Q: How does this nanobody sit on its target, the UPF0102 protein BSR29_06145 from Boudabousia liubingyangii?

Target: MKNQRVPKHNQKVGALGEELAARVLTKSDWKVVDRNWNCKYGEIDLIAERSGALAFVEVKTRLSTGSGSGAGQVNARKIRNLKRAISTYLEQEKPNDFYRLQMLVCEVHFCRNNPIPQVSIYRIEGF

Starting nanobody: QVQLQESGGGLVQPGGSLRLSCAASGTIFSILLLGWYRQAPGKERELVASIFNSGTTRYAESVEGRFTISRDNVKNTLYLQMNSLKPEDTAMYYCRDLFTGSWGQGTQVTVSS

A model of the two together, with the target as the first chain:
Amino acid sequence: MKNQRVPKHNQKVGALGEELAARVLTKSDWKVVDRNWNCKYGEIDLIAERSGALAFVEVKTRLSTGSGSGAGQVNARKIRNLKRAISTYLEQEKPNDFYRLQMLVCEVHFCRNNPIPQVSIYRIEGF
Amino acid sequence: QVQLQESGGGLVQPGGSLRLSCAASGTIFSILLLGWYRQAPGKERELVASIFNSGTTRYAESVEGRFTISRDNVKNTLYLQMNSLKPEDTAMYYCRDLFTGSWGQGTQVTVSS
Repeated sequence: MKNQRVPKHNQKVGALGEELAARVLTKSDWKVVDRNWNCKYGEIDLIAERSGALAFVEVKTRLSTGSGSGAGQVNARKIRNLKRAISTYLEQEKPNDFYRLQMLVCEVHFCRNNPIPQVSIYRIEGF
Repeated sequence: QVQLQESGGGLVQPGGSLRLSCAASGTIFSILLLGWYRQAPGKERELVASIFNSGTTRYAESVEGRFTISRDNVKNTLYLQMNSLKPEDTAMYYCRDLFTGSWGQGTQVTVSS
């Protein structure tokens, strides 16, 4: 059971970011089927499906004092490990039929001068 | 970019066999999640078989027991051994890297008496 009354600041921001990401995905007709899935190669934050596609979502939460976007860099080693984690998920969880696979980054930006967080989703090119 | 090239297709009689090959370049082969798809005239492409880096394989029900997928990480090559071929196996066969969604050009398999 998740305790919302007394979370540490970092846990609260991260959990809120993941919940907002899940809501944005749901509004785009994605069904979130797994969260915080772990294996020896790392963690997958959100896993979602939509008509023939399976998306693996990295949620990045950013705090800043102004409006702006920071492009997160995903190096080649991280991509390689993420592919191995995705392959492990597919082998172990055995989702139905072979889906089109997508890697998504959901960036959640909490800005002190804007009470409404900005959420953007983009696909990792060259995945 | 992953670059994929299929070969090994041809004309064969029912009950015959063919072995398809797919050469992959442009990335580290051992991290690919690979599959064979086929497309019969007037139909959508369908997944035939897939193979994980671990060697675990999966097959469409229509080909299980007759087709065998394999990969050679040293030669950077994906294979599909097709035995006991039937006229309904007639299709253009494609290999695909499921991570990038890249397709090969395809190789035609025709099974006719």

A: It lies along a target helix and the neighbouring loops. In CDR1, Ile31 rests against target Arg80. In CDR2, Phe52 covers target Leu90 and Glu91, Ser54 and Thr56 hydrogen-bond to that glutamate, and Arg58 bonds to its backbone while leaning on target Lys94. In CDR3, Phe99 nestles among target Lys83, Ile86, Leu101 and Phe127, the last of which also meets binder Thr100. Framework Leu47 touches target Phe98.

Every structure and outcome here comes from prediction, with nothing measured. Residues are numbered sequentially along each chain, without an antibody scheme.

Q: With that as the working design, what do L33A and L98I do?

A: The mutant ranks worse. Both binder leucines graze target Leu101, and Leu33 also brushes target Leu90. Alanine removes hydrophobic bulk and isoleucine moves a branch toward the backbone, but the mutant has no reliable pose to show which matters.

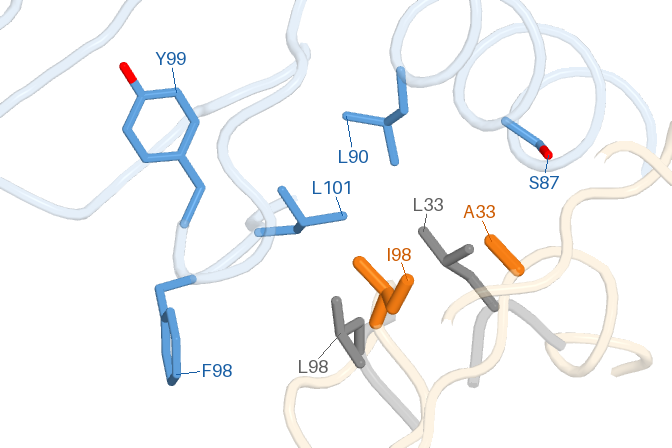
L98I and L33A near target Leu90, Tyr99 and Leu101, with old side chains gray, new ones orange and target residues blue. In every panel, a dashed line is a polar contact in that particular model; the text counts only contacts that most of the models share.

Q: What about I31K with T56A?

A: The modelled interface deteriorates, and the placement becomes uncertain. Lysine brings a positive charge to where Ile31 meets target Arg80, while alanine lacks the hydroxyl that Thr56 offers target Glu91. Either could be responsible.

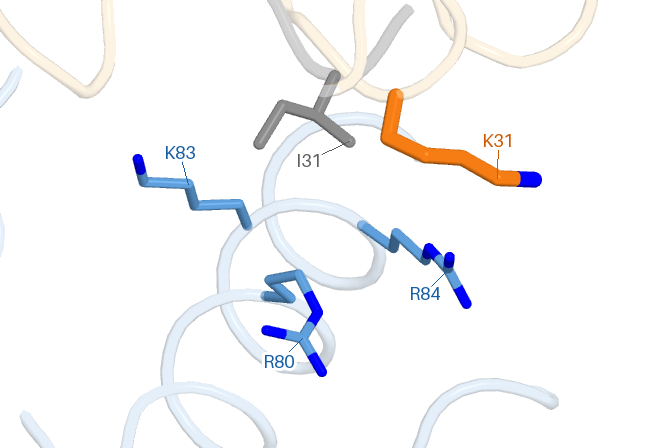
I31K beside target Arg80, Lys83 and Arg84.

Q: How do F52Y, S54D and R58G fare together?

A: They rank far worse. All three original residues engage target Glu91, and the mutant finds no dependable pose. Aspartate may repel the glutamate, glycine gives up the arginine's reach, and tyrosine adds a polar group near target Leu90.

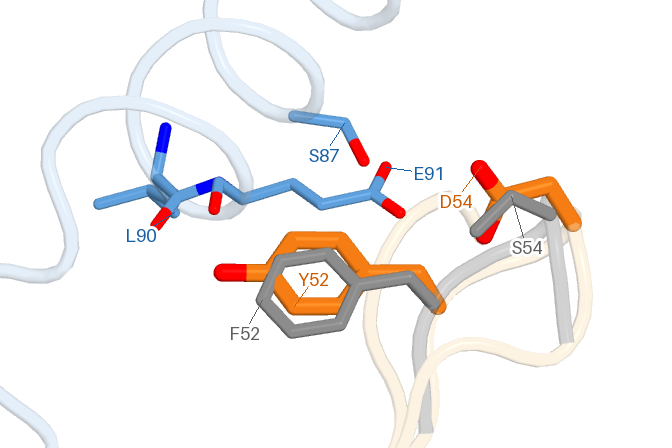
F52Y and S54D laid onto the working design's pose, near target Ser87, Leu90 and Glu91.

Q: And I28T with F99V?

A: This mutant also ranks far worse, with no trustworthy placement. Ile28 only skims target Arg80, whereas Phe99 fills a largely hydrophobic patch. Valine may be too short to span it, though the pairing leaves that unproven.

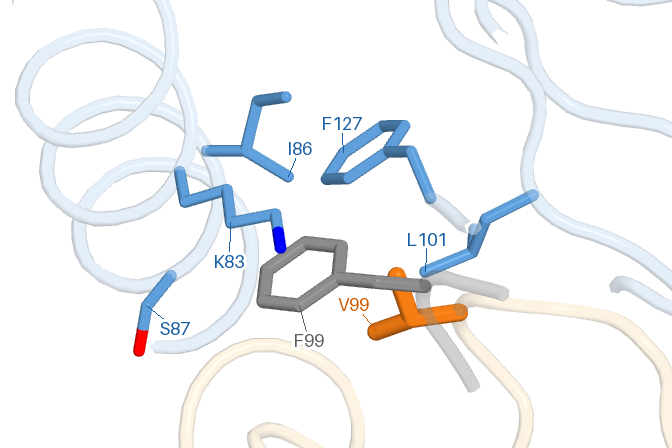
F99V among target Lys83, Ile86, Leu101 and Phe127.

Q: What happens with F99Y and T100L?

A: The modelled interface deteriorates. Both original residues lie against target Phe127, and where their replacements sit is unclear. Tyrosine keeps the ring but may bury an unpartnered hydroxyl, and leucine adds bulk next door.

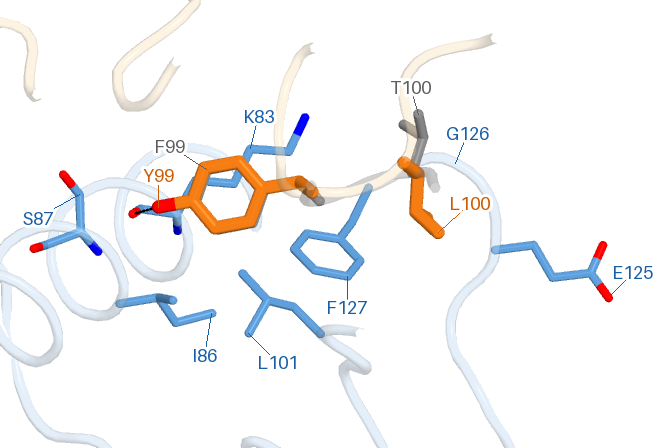
F99Y and T100L near target Ile86, Leu101 and Phe127.

Q: Suppose F99Y comes with T56V and R58Q?

A: Then the mutant ranks far worse and cannot be placed reliably. Besides altering the CDR3 ring, it changes residues that bond to target Glu91: valine has threonine's shape without its hydroxyl, and glutamine is shorter than arginine. Disturbing both regions may compound the cost.

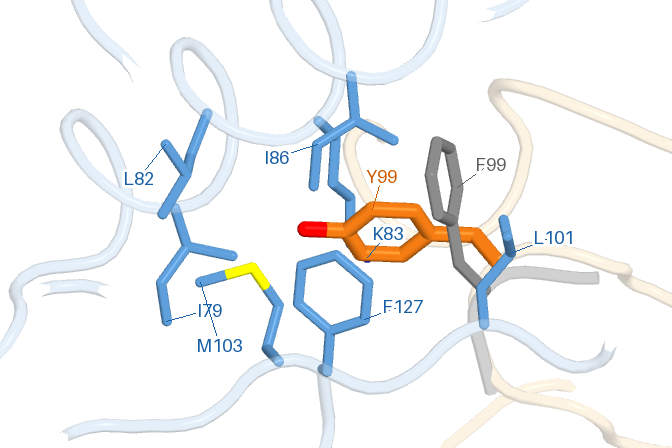
F99Y laid onto the working design's pose, among target Lys83, Ile86, Leu101 and Phe127.

Q: What comes of R58V, L98Y and F99I?

A: The modelled interface deteriorates sharply, leaving no credible pose. Valine cannot reproduce the arginine's bond to the target Glu91 backbone, tyrosine enlarges a residue that just reaches target Leu101, and isoleucine replaces the flat ring beside target Phe127. Their effects cannot be separated.

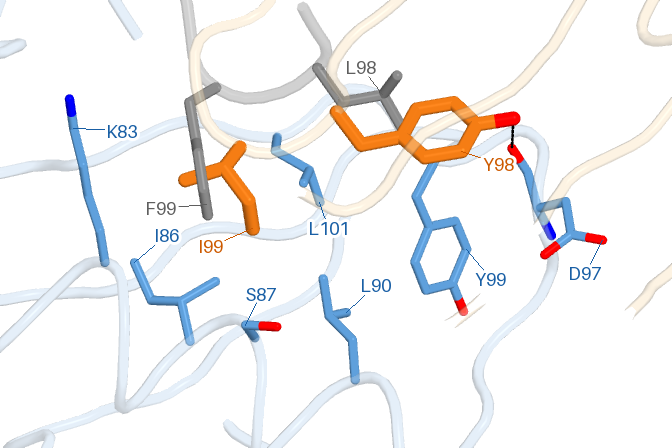
F99I and L98Y near target Ile86, Leu90, Tyr99 and Leu101.

Q: What does S50L do alone?

A: It ranks far better and joins the working design. Neither serine nor leucine at this CDR2 position keeps a consistent contact with the target, so the contacts don't explain the gain. Leucine might firm up the nanobody's own packing beneath the binding surface, but that is conjecture.

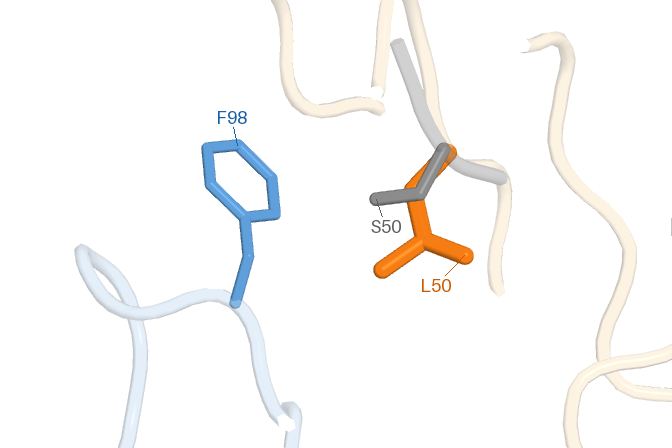
S50L with target Phe98.

Q: On that background, how do I28E, L33I and N53S do?

A: The modelled interface improves, and all three are carried forward. Glu28 settles against target Arg80, which Ile28 only grazes, and their opposite charges plausibly help. Ile33 trades the leucine's glancing contacts for firmer packing on target Ser87. Ser53 hydrogen-bonds to that same serine, including through backbone, where Asn53 has no lasting contact. No single mutation can claim the credit.

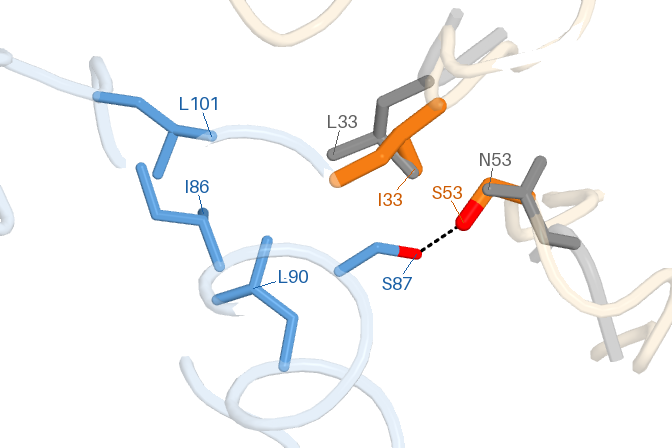
L33I and N53S near target Ile86, Ser87, Leu90 and Leu101.

Q: What about F52I, S53N and F99R?

A: That mutant ranks far worse, and its pose is unresolved. It removes the ring over target Leu90 and the serine bonded to target Ser87. It also puts a positive charge where Phe99 meets target Lys83, Ile86, Met103 and Phe127, probably a poor home for arginine.

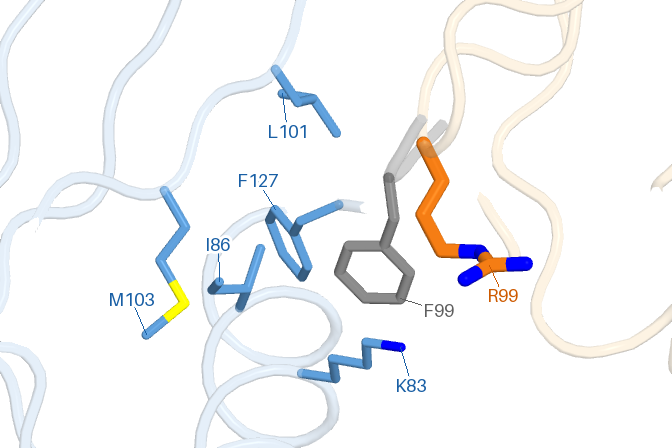
F99R among target Lys83, Ile86, Met103 and Phe127.

Q: And F52V, S53H and F99D at the same positions?

A: Again the ranking is far worse, without a convincing pose. Valine offers target Leu90 less surface, histidine may crowd target Ser87, and aspartate would be costly to bury in place of Phe99, even with target Lys83 nearby.

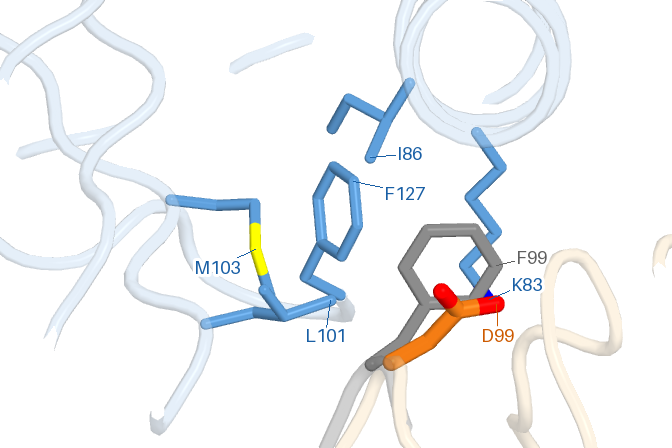
F99D laid onto the working design's pose, near target Lys83, Ile86 and Phe127.

Q: How does F52L fare by itself?

A: The ranking is essentially unchanged, so the working design keeps Phe52. Leucine covers target Leu90 and Glu91 as phenylalanine does, suggesting that an aromatic ring is optional here. Binder Tyr37 and Arg96 also gain hydrogen bonds to the backbone of target Tyr99, with no net benefit.

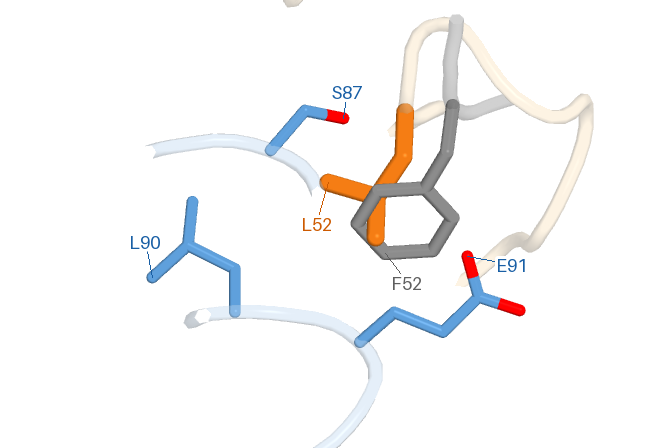
F52L beside target Ser87, Leu90 and Glu91.

Q: What follows from L32P and T100E?

A: The modelled interface deteriorates greatly. The light touch of binder residue 32 moves from target Lys83 to Ser87, and that of residue 100 from target Phe127 to Gly126. The nanobody shifts, and Ile31 loses its packing against target Arg80, Lys83 and Arg84. Proline may reshape CDR1, though the glutamate could contribute.

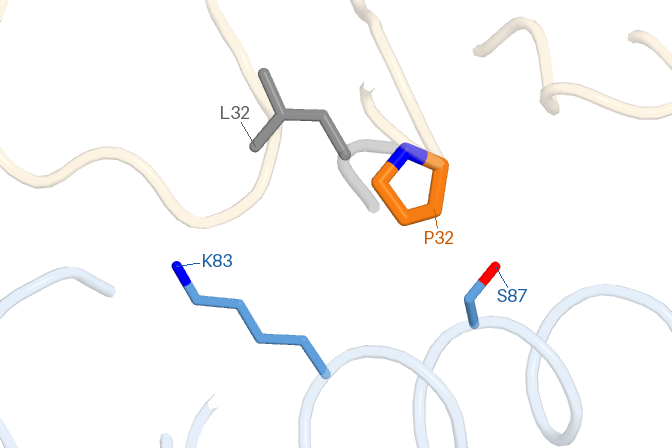
L32P near target Lys83 and Ser87.

Q: What about I31V with T100S?

A: The pair ranks better, and both enter the working design. Valine stays against target Lys83 and Arg84 but lets go of Arg80, while serine drops the threonine's faint contact with target Phe127. Smaller side chains may fit more easily, but the contacts offer no clear explanation.

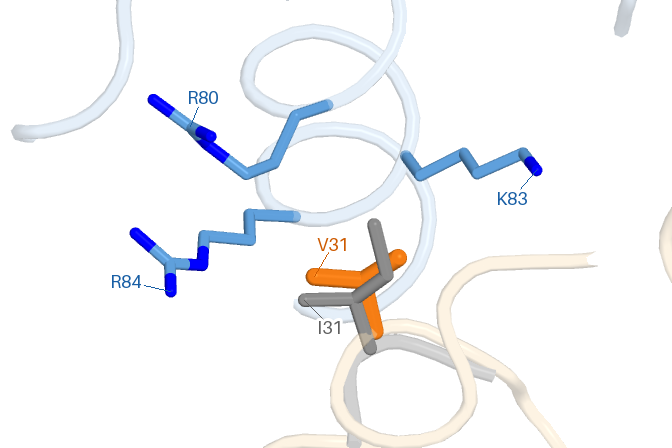
I31V beside target Arg80, Lys83 and Arg84.

Q: What does F99W do?

A: It ranks far worse. Tryptophan keeps the phenylalanine's partners and also reaches target Phe56 and Gln102. Elsewhere, binder Thr27 loses its hydrogen bond to target Lys83, and Arg58 exchanges its bond to the target Glu91 backbone for contact with target Lys94 and a salt bridge to target Asp97. The larger ring may nudge the nanobody out of register, so touching more of the target need not mean fitting it better.

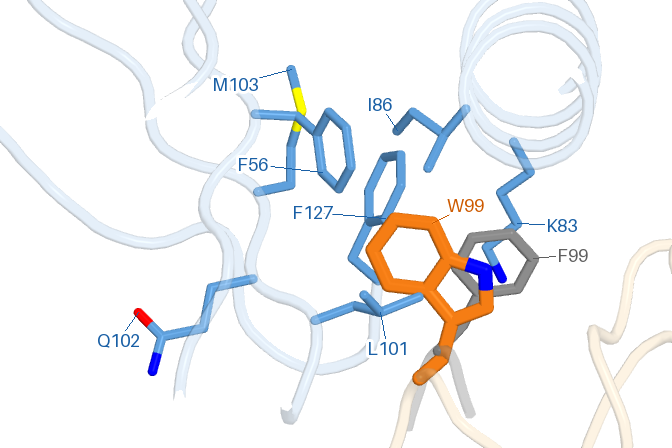
F99W among target Phe56, Lys83, Ile86, Leu101, Gln102 and Phe127.

Q: And S53G together with F99M?

A: The modelled interface deteriorates. Glycine merely brushes target Ser87, without the serine's hydrogen bonds. Flexible methionine keeps most of the phenylalanine's partners but swaps target Leu101 for Ser87, and Arg58 loses its bond to the target Glu91 backbone. Either mutation could account for the decline.

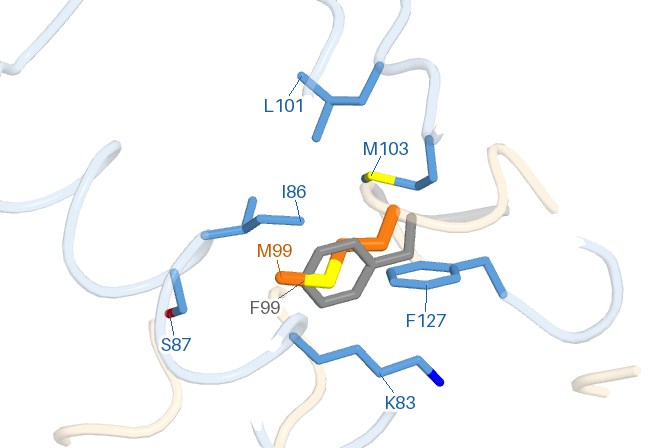
F99M near target Lys83, Ile86, Ser87, Leu101 and Phe127.

Q: How do E28W, I33L and L98M turn out?

A: They rank worse. Trp28 still lies against target Arg80 but lacks a complementary charge, and Leu33 leaves target Ser87 to skim Leu90 and Leu101. Binder Met98 gains packing against target Phe98 and Tyr99. Meanwhile, Thr27 and Val31 lose their hold on target Lys83, and Ser53 loses its backbone hydrogen bond with target Ser87. The losses along the helix seem to outweigh the gain on the loop.

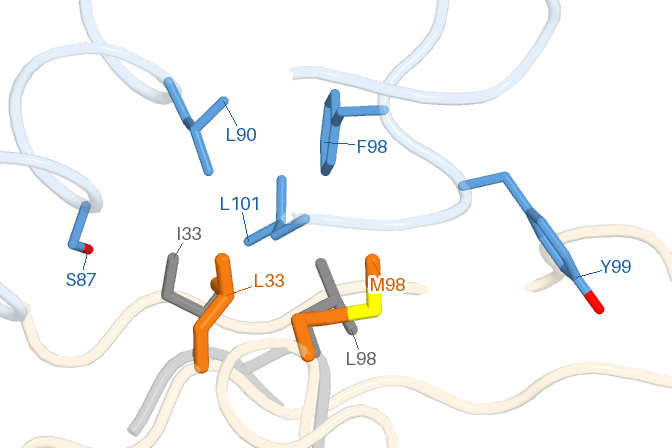
I33L and L98M near target Ser87, Leu90, Phe98, Tyr99 and Leu101.

Q: What happens with S54D and R96F?

A: The mutant ranks far worse. Where Ser54 hydrogen-bonds to target Glu91, aspartate sets one negative charge close to another. In CDR3, Arg96 just reaches target Tyr99, whereas Phe96 rests on target Phe98, and binder Phe52 and Leu98 gain some packing. Repulsion is a likely cause and fits the earlier mutant containing S54D, although neither isolates it.

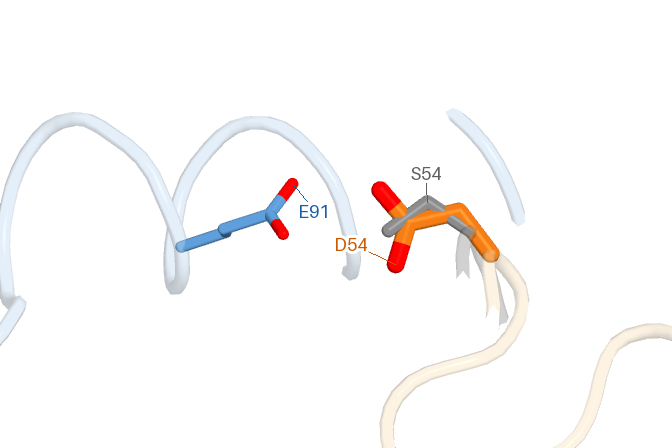
S54D beside target Glu91.

Q: Which design comes out best overall?

A: The working design carrying I28E, I31V, L33I, S50L, N53S and T100S. It ranks far better than the start, and its interface is predicted with confidence.

Its sequence: QVQLQESGGGLVQPGGSLRLSCAASGTEFSVLILGWYRQAPGKERELVALIFSSGTTRYAESVEGRFTISRDNVKNTLYLQMNSLKPEDTAMYYCRDLFSGSWGQGTQVTVSS

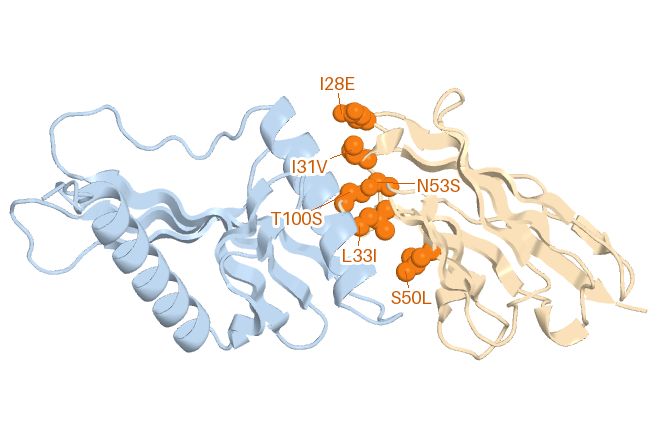
The whole final complex, with the target pale blue, the binder pale orange and side chains that differ from the start as orange spheres.

Q: So what does this target want from a binder?

A: The predictions favor matching the changing chemistry along its helix. At the basic end, binder Glu28 meets target Arg80, Thr27 bonds to target Lys83, and compact Val31 lies against target Lys83 and Arg84. Midway, Ile33 and a small hydroxyl side chain, Ser53, engage target Ser87. At the acidic end, Ser54, Thr56 and Arg58 supply hydrogen bonds to target Glu91, with phenylalanine or leucine at binder position 52 covering target Leu90.

They also favor leucine at binder position 50, despite its lack of steady target contact, and phenylalanine at 99 against target Ile86, Leu101 and Phe127. Every mutant replacing that phenylalanine ranks lower, though only tryptophan is tested alone. With the caution due to combined mutations, the predictions argue against aspartate beside target Glu91, lysine facing the basic patch, proline at binder position 32, and removing the hydrogen-bonding side chains of CDR2.